# Mutating a minibinder against a fish C-type lectin domain

The binder covered a patch built mostly from the target's loops, with a run of aromatic side chains in the middle and a helix bearing glutamates at one edge. The target was a domain from a Perciformes C-type lectin domain-containing protein, and the binder had 91 residues.

Target sequence: MQEFGRAAKSEGSGLIEKKCLSLKGNLASVHSIEEYEFIQKLITQQSHGNPMTWIGGTDCQKNNIWFWSDGRPFFFTFWCAGEPNNAGGNQGCLRMNYGEHHCWDDFQCSHKLPSVCARNL

Starting binder: VNLDFKKAKTSREARAALREAAEIFERILARLPRRDSRDYLLFEGSLSQIRSVLRTTSEDDDDADEEYREERLAFFQGQFERAVRAYEAAQ

The predicted pose of the binder on its target:
């Protein structure tokens, strides 16, 4: 069972990963639509909206090969139509709540967004 | 629809099951009225992942991590069952 925690302060994905690790967790990984919807509800309850938010997906090691930073298998996906598109060749991080349908997009890891961390209980 | 991934013991059998699932996902997606709905994105994502597995594996690749392959098949079984239930409910 995982415990999720939202950080409202906008940071780059790399700094947020360090913060999640200091809390004995990682940026969140998502493995089902039910888990994704739980994370979305957490965000809505705390922010009163659906802001774009960092979670732990990355393809920085090899373009178009996605991993969760917590090492869990990257089987479940919820990419928005046409994503990931790696526009500009420097979009190796995964943001959730993108667009009208609040799905996934790839984006520049240095961009500042709020985040969700997860840890095992 | 009667597809059971747990019966697939070899890479050849797993790939055959995934090919059949892909065809069924394609038919389900063609029937969904909105291409930006949550269900559409879910099932398109599963189909895309199945196609990636078929592209990156071979029928004789049985010396890969068996536990990982079983975990992957179990995941696709769940996604497939969800898609079939959604399709049947829409009939």
């Amino acid at each position: 069972m995982q415990e999720f925690g939202r950080a409202a302060k906008s940071e780059g994905s790399g700094l947020i990963e360090k913060k999640c690790l200091s809390l004995k967790g990682n940026l969140a990984s998502v493995h089902s639509i039910e888990e994704y919807e739980f994370i979305q509800k957490l965000i809505t309850q705390q922010s009163h909206g659906n802001p774009m938010t960092w979670i732990g997906g990355t393809d920085c090691q090899k373009n178009n090969i996605w991993f969760w930073s917590d090492g869990r298998p990257f089987f479940f996906t919820f990419w928005c139509a046409g994503e990931p598109n790696n526009a500009g060749g420097n979009q190796g991080c995964l943001r959730m709540n993108y667009g009208e349908h609040h799905c996934w997009d790839d984006f520049q890891c240095s961009h500042k967004l709020p985040s969700v961390c997860a840890r095992n209980l | 629809v009667n597809l059971d991934f747990k019966k697939a013991k070899t890479s050849r059998e797993a790939r055959a099951a995934l090919r059949e699932a892909a065809e069924i996902f394609e038919r389900i997606l063609a029937r969904l009225p909105r291409r930006d709905s949550r269900d559409y994105l879910l099932f398109e994502g599963s189909l895309s992942q199945i196609r990636s597995v078929l592209r990156t594996t071979s029928e004789d690749d049985d010396d890969a991590d068996e536990e990982y392959r079983e975990e992957r098949l179990a995941f696709f079984q769940g996604q497939f069952e969800r898609a079939v239930r959604a399709y049947e409910a829409a009939q």

All structures and outcomes here were computed, and none was checked by experiment. A script chose the mutations, and each mutant was compared with the template, the best design up to that point. Mutations always refer to the binder.

## 1. L42K/F75L

Computed binding fell sharply. In the template, binder Leu42 lay against target Ile33, Phe76 and Phe78, and binder Phe75 against target Phe75 and Phe76. The mutant could not be placed reliably on the target. Putting a charge among hydrophobic side chains and removing an aromatic ring could each have contributed.

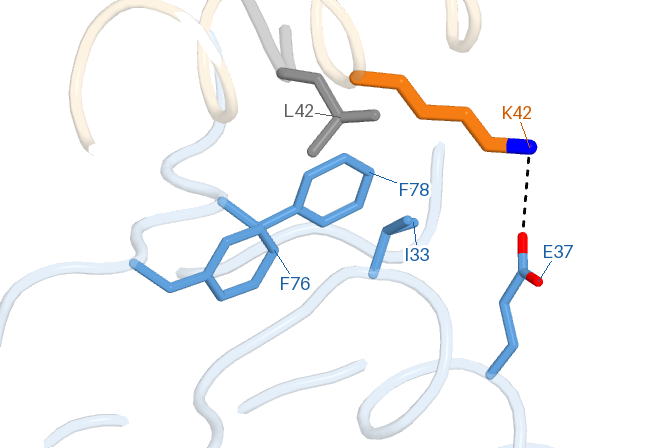
L42K beside target Ile33, Glu37, Phe76 and Phe78, with the old side chain gray, the new one orange and target residues blue. Here and below, any dashes link polar atoms that lie close in one sampled model; the text goes by what most predictions agree on, which may be fewer bonds.

## 2. R38K/Q49S

This pair made a poorer predicted binder. Binder Lys38 kept arginine's packing against target Ile33 and Phe78 and its salt bridge to Glu37. Binder Ser49 still hydrogen-bonded to the target's Phe75 backbone, but lost glutamine's hold on Phe74 and Thr77. Binder Glu71 also shifted from target Phe75 to Pro73. Serine's short reach seemed the likelier cause, though it was not tested alone.

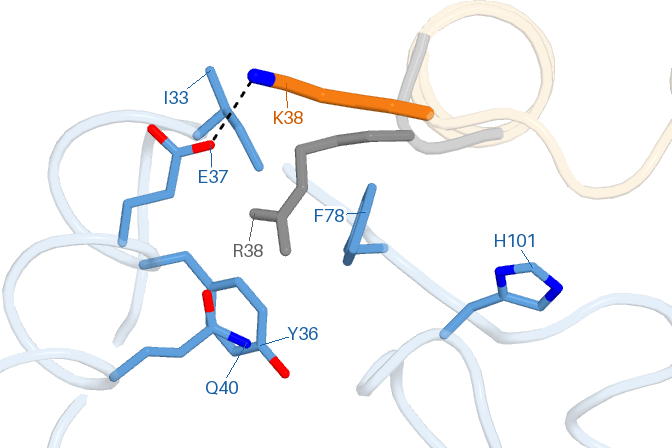
R38K with target Ile33, Glu37 and Phe78 among the surrounding residues.

## 3. R82Y

Predicted affinity was lower. Binder Arg82, on helix 3, had formed a salt bridge with target Glu34, whereas tyrosine found no lasting partner. This suggested that the acidic edge of the patch favored a long, positive side chain here.

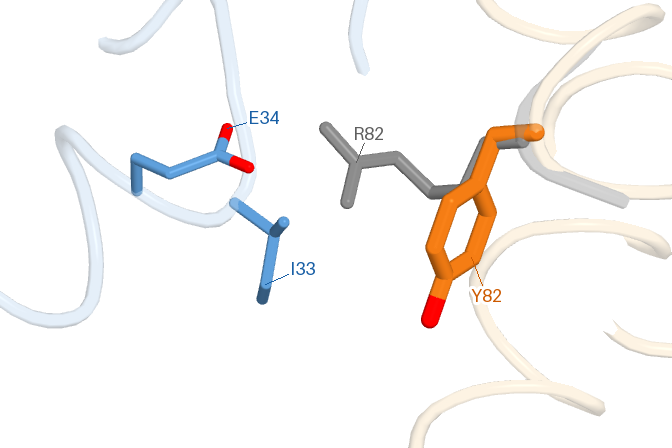
R82Y near target Ile33 and Glu34.

## 4. D36S/R38H

Computed binding went down. Asp36, in a binder loop, had packed against and hydrogen-bonded to target His101, which serine only grazed. Binder His38 stayed on target Phe78 but gave up Ile33 and the Glu37 salt bridge. Both replacements had less reach, and either could have been responsible.

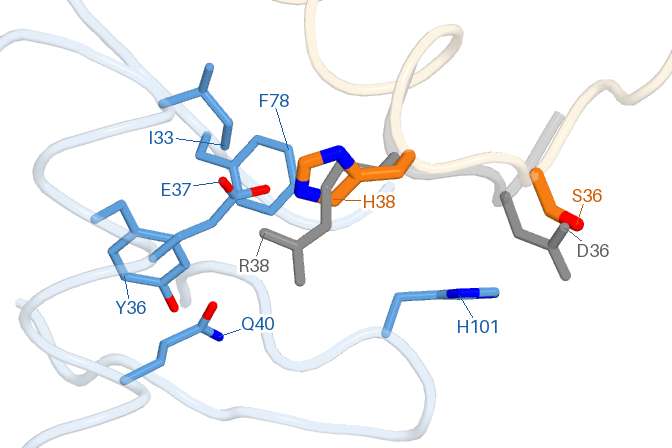
D36S and R38H with target Ile33, Glu37, Phe78 and His101.

## 5. L41V

The valine mutant was a poorer predicted binder. Leu41, on binder helix 2, had spanned target Phe78 and Cys103, but valine reached only Phe78. Binder Asp36 also lost a hydrogen bond to target His101, and binder Arg38 came off target Ile33. Valine was apparently too short, despite being hydrophobic.

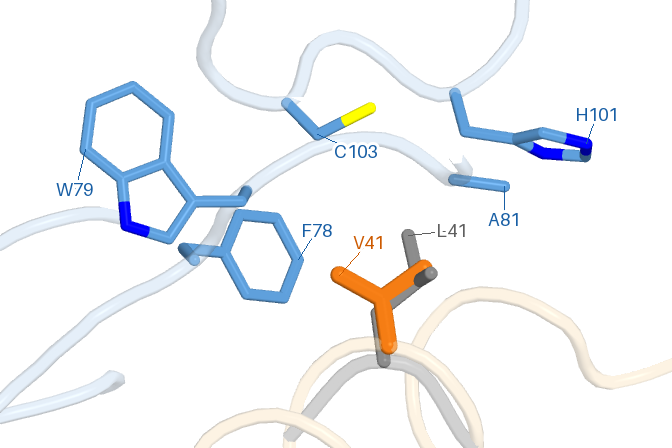
L41V among target Phe78, Trp79, Ala81, His101 and Cys103.

## 6. L41N

Predicted affinity dropped steeply. Like valine, binder Asn41 touched target Phe78 but missed Cys103, and the hydrogen bond from binder Asp36 to target His101 disappeared. In this template, the bigger loss may have come from placing a polar amide against a nonpolar surface.

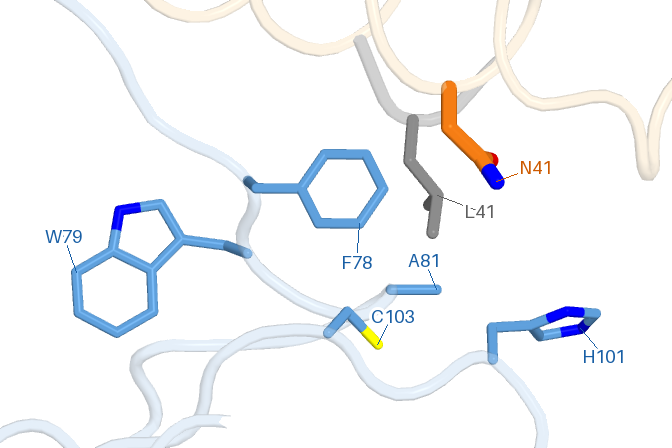
L41N facing target Phe78, His101 and Cys103.

## 7. Y68R

Computed binding hardly moved, so the template stayed. Binder Tyr68 on helix 3 had rested on target Phe75, and arginine touched both that ring and Pro73. Its long aliphatic stem probably stood in for the aromatic surface.

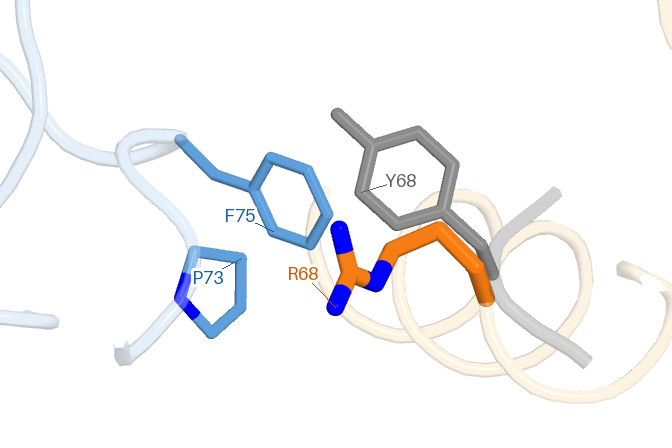
Y68R beside target Pro73 and Phe75.

## 8. L41W

This was a far poorer predicted binder. Where binder Leu41 had fitted against target Phe78 and Cys103, tryptophan left the complex without a dependable modelled arrangement. The rigid, bulky indole probably could not fit that space.

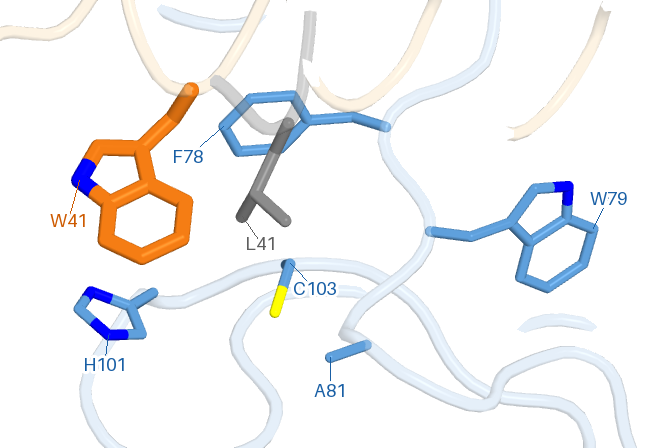
L41W with target Phe78, Trp79, Ala81, His101 and Cys103.

## 9. S48R

Computed binding went up, and this mutant became the template. Ser48 on binder helix 2 had made no consistent contact. Arginine reached across to hydrogen-bond with the backbone of target Glu83. Its length and hydrogen-bond donors seemed to extend the interface to a loop that serine could not reach.

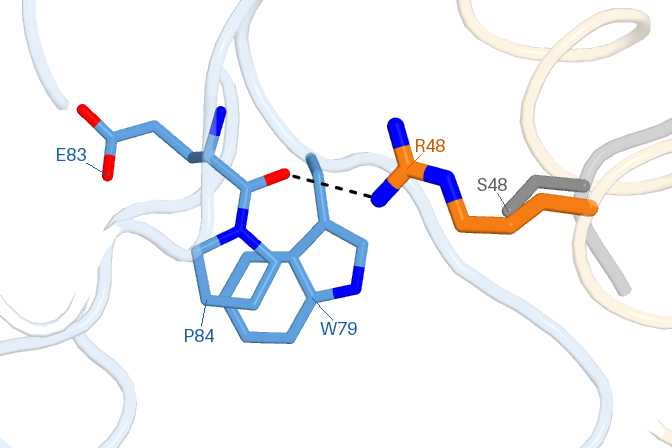
S48R near target Trp79, Glu83 and Pro84.

## 10. E71A/R82E

Predicted affinity was much lower. Binder Ala71 still touched target Phe75, as glutamate had, but binder Glu82 lost the salt bridge to target Glu34 and made no stable contact. Charge reversal near that glutamate was a plausible cause, in line with R82Y, although E71A may have shared the cost.

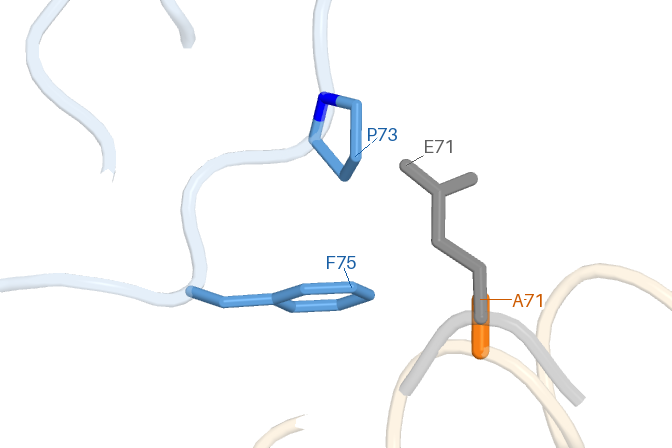
E71A next to target Pro73 and Phe75.

## 11. E71P/F75Y

The result was a poorer predicted binder. Binder Tyr75 kept phenylalanine's contacts with target Phe75 and Phe76, while binder Pro71 only brushed the target Phe75 ring that glutamate had leaned on. Proline may have distorted helix 3, or the added hydroxyl may have suited the nonpolar site badly.

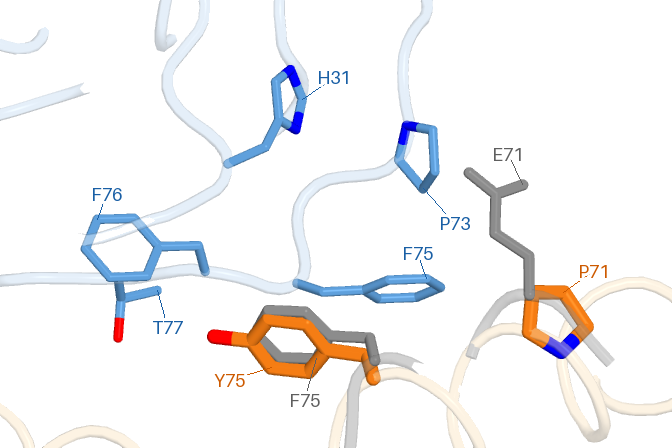
E71P and F75Y with target His31, Pro73, Phe75, Phe76 and Thr77.

## 12. R72A

Predicted affinity was higher, and Ala72 joined Arg48 in the template. Both arginine and alanine at binder position 72 touched target Phe75. Binder Phe76 now met that ring too, while binder Glu71 left it and binder Gln49 lost its hydrogen bond to that residue's backbone. The smaller side chain perhaps let helix 3 settle more favorably around the ring.

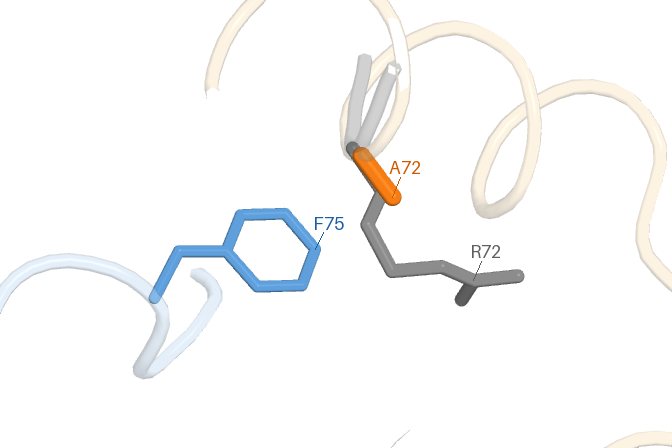
R72A against target Phe75.

## 13. F76Y

Computed binding went down a long way. Binder Tyr76 contacted target Phe75 just as phenylalanine had, so the contacts did not explain the loss. One possibility was that the hydroxyl became buried without a partner.

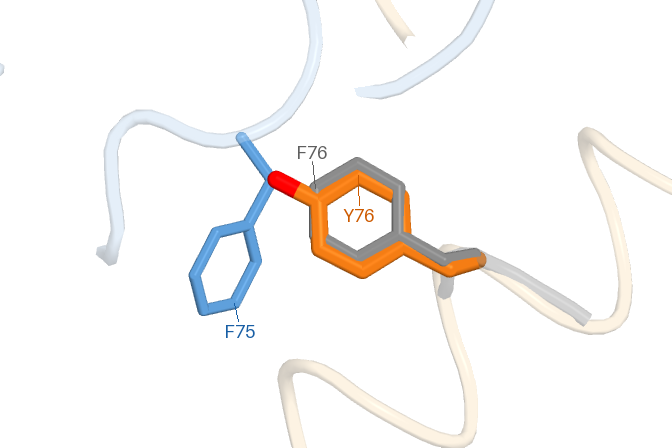
F76Y against target Phe75.

## 14. L41N/F75V

Predicted affinity was essentially unchanged, and neither mutation was kept. Binder Leu41 by now touched target Phe78, Cys80 and Cys103, and asparagine missed Cys103. Binder Val75 retained target Phe75 and Phe76. Binder Asp36 traded its packing and side-chain hydrogen bond with target His101 for a backbone hydrogen bond.

Meanwhile, binder Tyr68 gained target Pro73, and binder Glu71 formed a salt bridge with target Arg72, possibly compensating. Since L41N alone had been very costly earlier, its effect apparently depended on the template, on F75V, or on both.

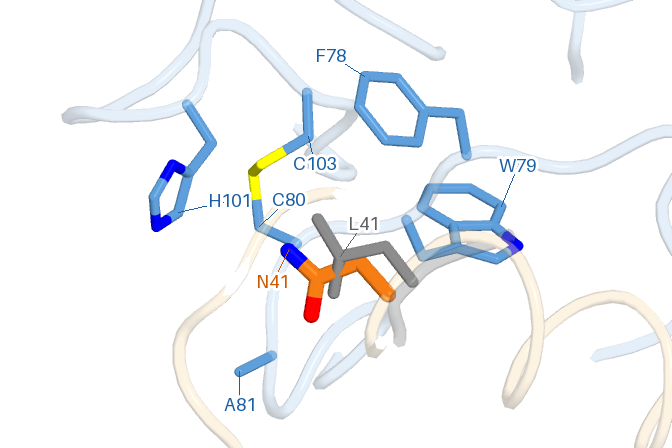
L41N with target Phe78, Cys80, His101 and Cys103.

## 15. R38P/L41R

Computed binding declined. Binder Pro38 lost arginine's contacts with target Ile33 and Glu37 and scarcely reached Phe78. Binder Arg41 kept target Phe78 and Cys103 and exchanged Cys80 for Trp79, including a backbone hydrogen bond. Binder Asp36 lost its hydrogen bond to target His101. The new contacts apparently did not offset these losses, and proline may also have strained helix 2.

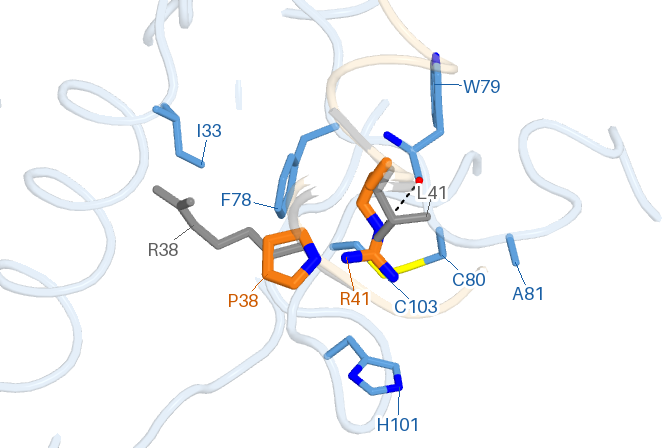
R38P and L41R with target Ile33, Phe78, Trp79, Cys80 and Cys103.

## 16. R38Q

This was neither a better nor a poorer predicted binder, and Arg38 stayed. Binder Gln38 preserved the packing on target Ile33 and Phe78 and replaced the Glu37 salt bridge with a hydrogen bond. Reach and a polar tip seemed to matter more here than charge.

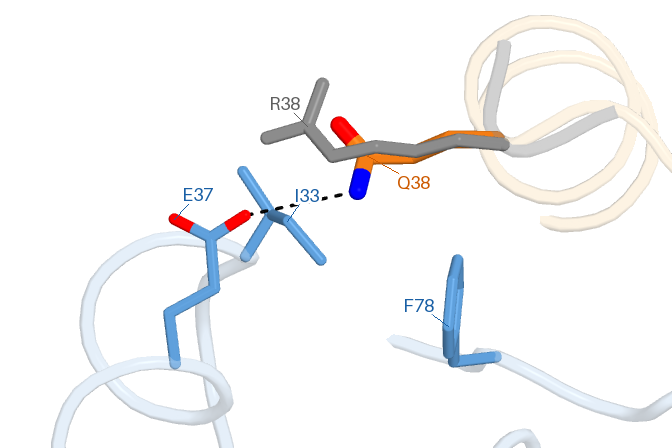
R38Q beside target Ile33, Glu37 and Phe78.

## 17. S52V/G78V

Computed binding rose, and both valines entered the template. Neither binder position touched the target consistently before or after, although binder Glu71 regained target Phe75. The gain was probably indirect, perhaps through better packing within the binder or the replacement of a flexible glycine in helix 3. Neither mutation could be credited alone.

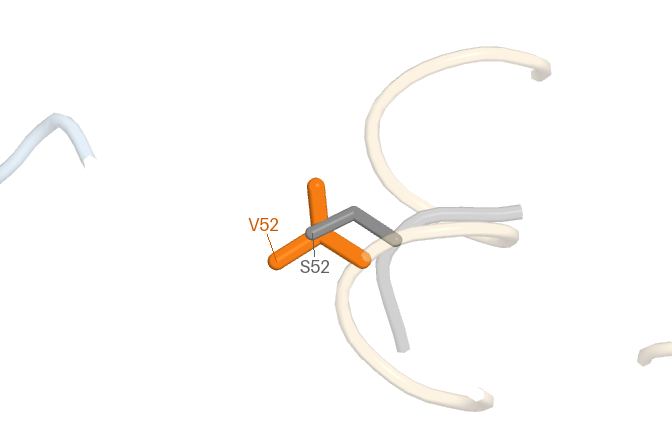
S52V, with no target residue close enough to be drawn.

## 18. D36Y/G45H

Predicted affinity fell heavily. Binder Tyr36 lost aspartate's hold on target His101. Binder Gly45 had only skimmed target Thr77, whereas histidine contacted Thr77, Phe78 and Trp79 and hydrogen-bonded to the Trp79 backbone. However, binder Arg38 lost target Phe78, and binder Leu41 lost target Cys80 and Cys103. Histidine may have wedged helix 2 away, though its effect could not be separated from that of D36Y.

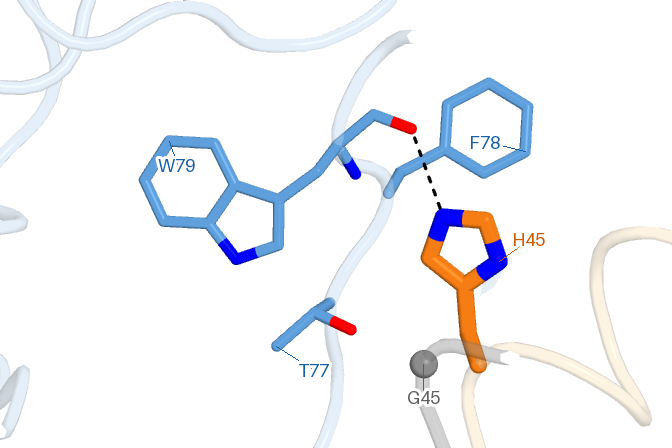
G45H with target Thr77, Phe78 and Trp79.

## What this target wants from a binder

The best design was mutant 17, carrying S48R/S52V/R72A/G78V. It was a far better predicted binder than the starting design, with a confidently modelled interface.

Best design: VNLDFKKAKTSREARAALREAAEIFERILARLPRRDSRDYLLFEGSLRQIRVVLRTTSEDDDDADEEYREEALAFFQVQFERAVRAYEAAQ

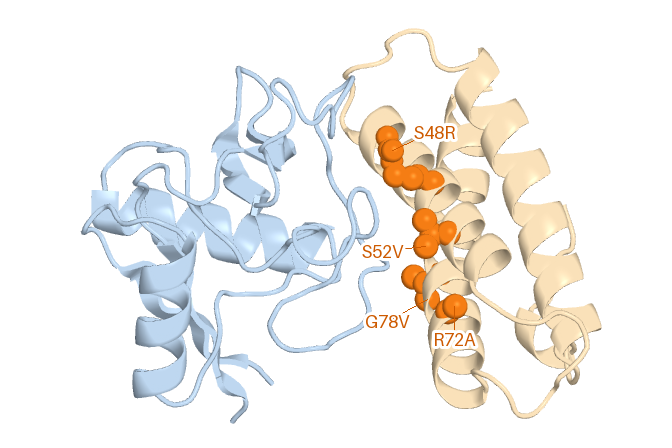
The whole complex, with the target pale blue, the binder pale orange and side chains that differ from the start as orange spheres.

The predictions favored a hydrophobic center. Binder Leu41 covered target Phe78, Cys80 and Cys103, and binder Leu42 covered target Ile33, Phe76 and Phe78. Binder Val53, Tyr68, Glu71, Ala72, Phe75 and Phe76 surrounded target Phe75. In that cluster, alanine beat arginine at 72 and phenylalanine beat tyrosine at 76, while 68 tolerated arginine. Away from the contact surface, valines at 52 and 78 were favored as a pair.

Around the rim, the predictions favored polar side chains with enough reach: arginine or glutamine at binder position 38 for target Glu37, Arg48 for the target's Glu83 backbone, and Arg82 for target Glu34. Binder Asp36 on target His101 and binder Gln49 on the target's Phe74 backbone also looked worth keeping, though both were changed only in pairs.

The predictions argued against valine or tryptophan at binder position 41, where asparagine was also risky, and against giving up the positive charge at 82. More tentatively, since they came in double mutants, they disfavored lysine at 42, bulk at 45 and proline in the contacting helices.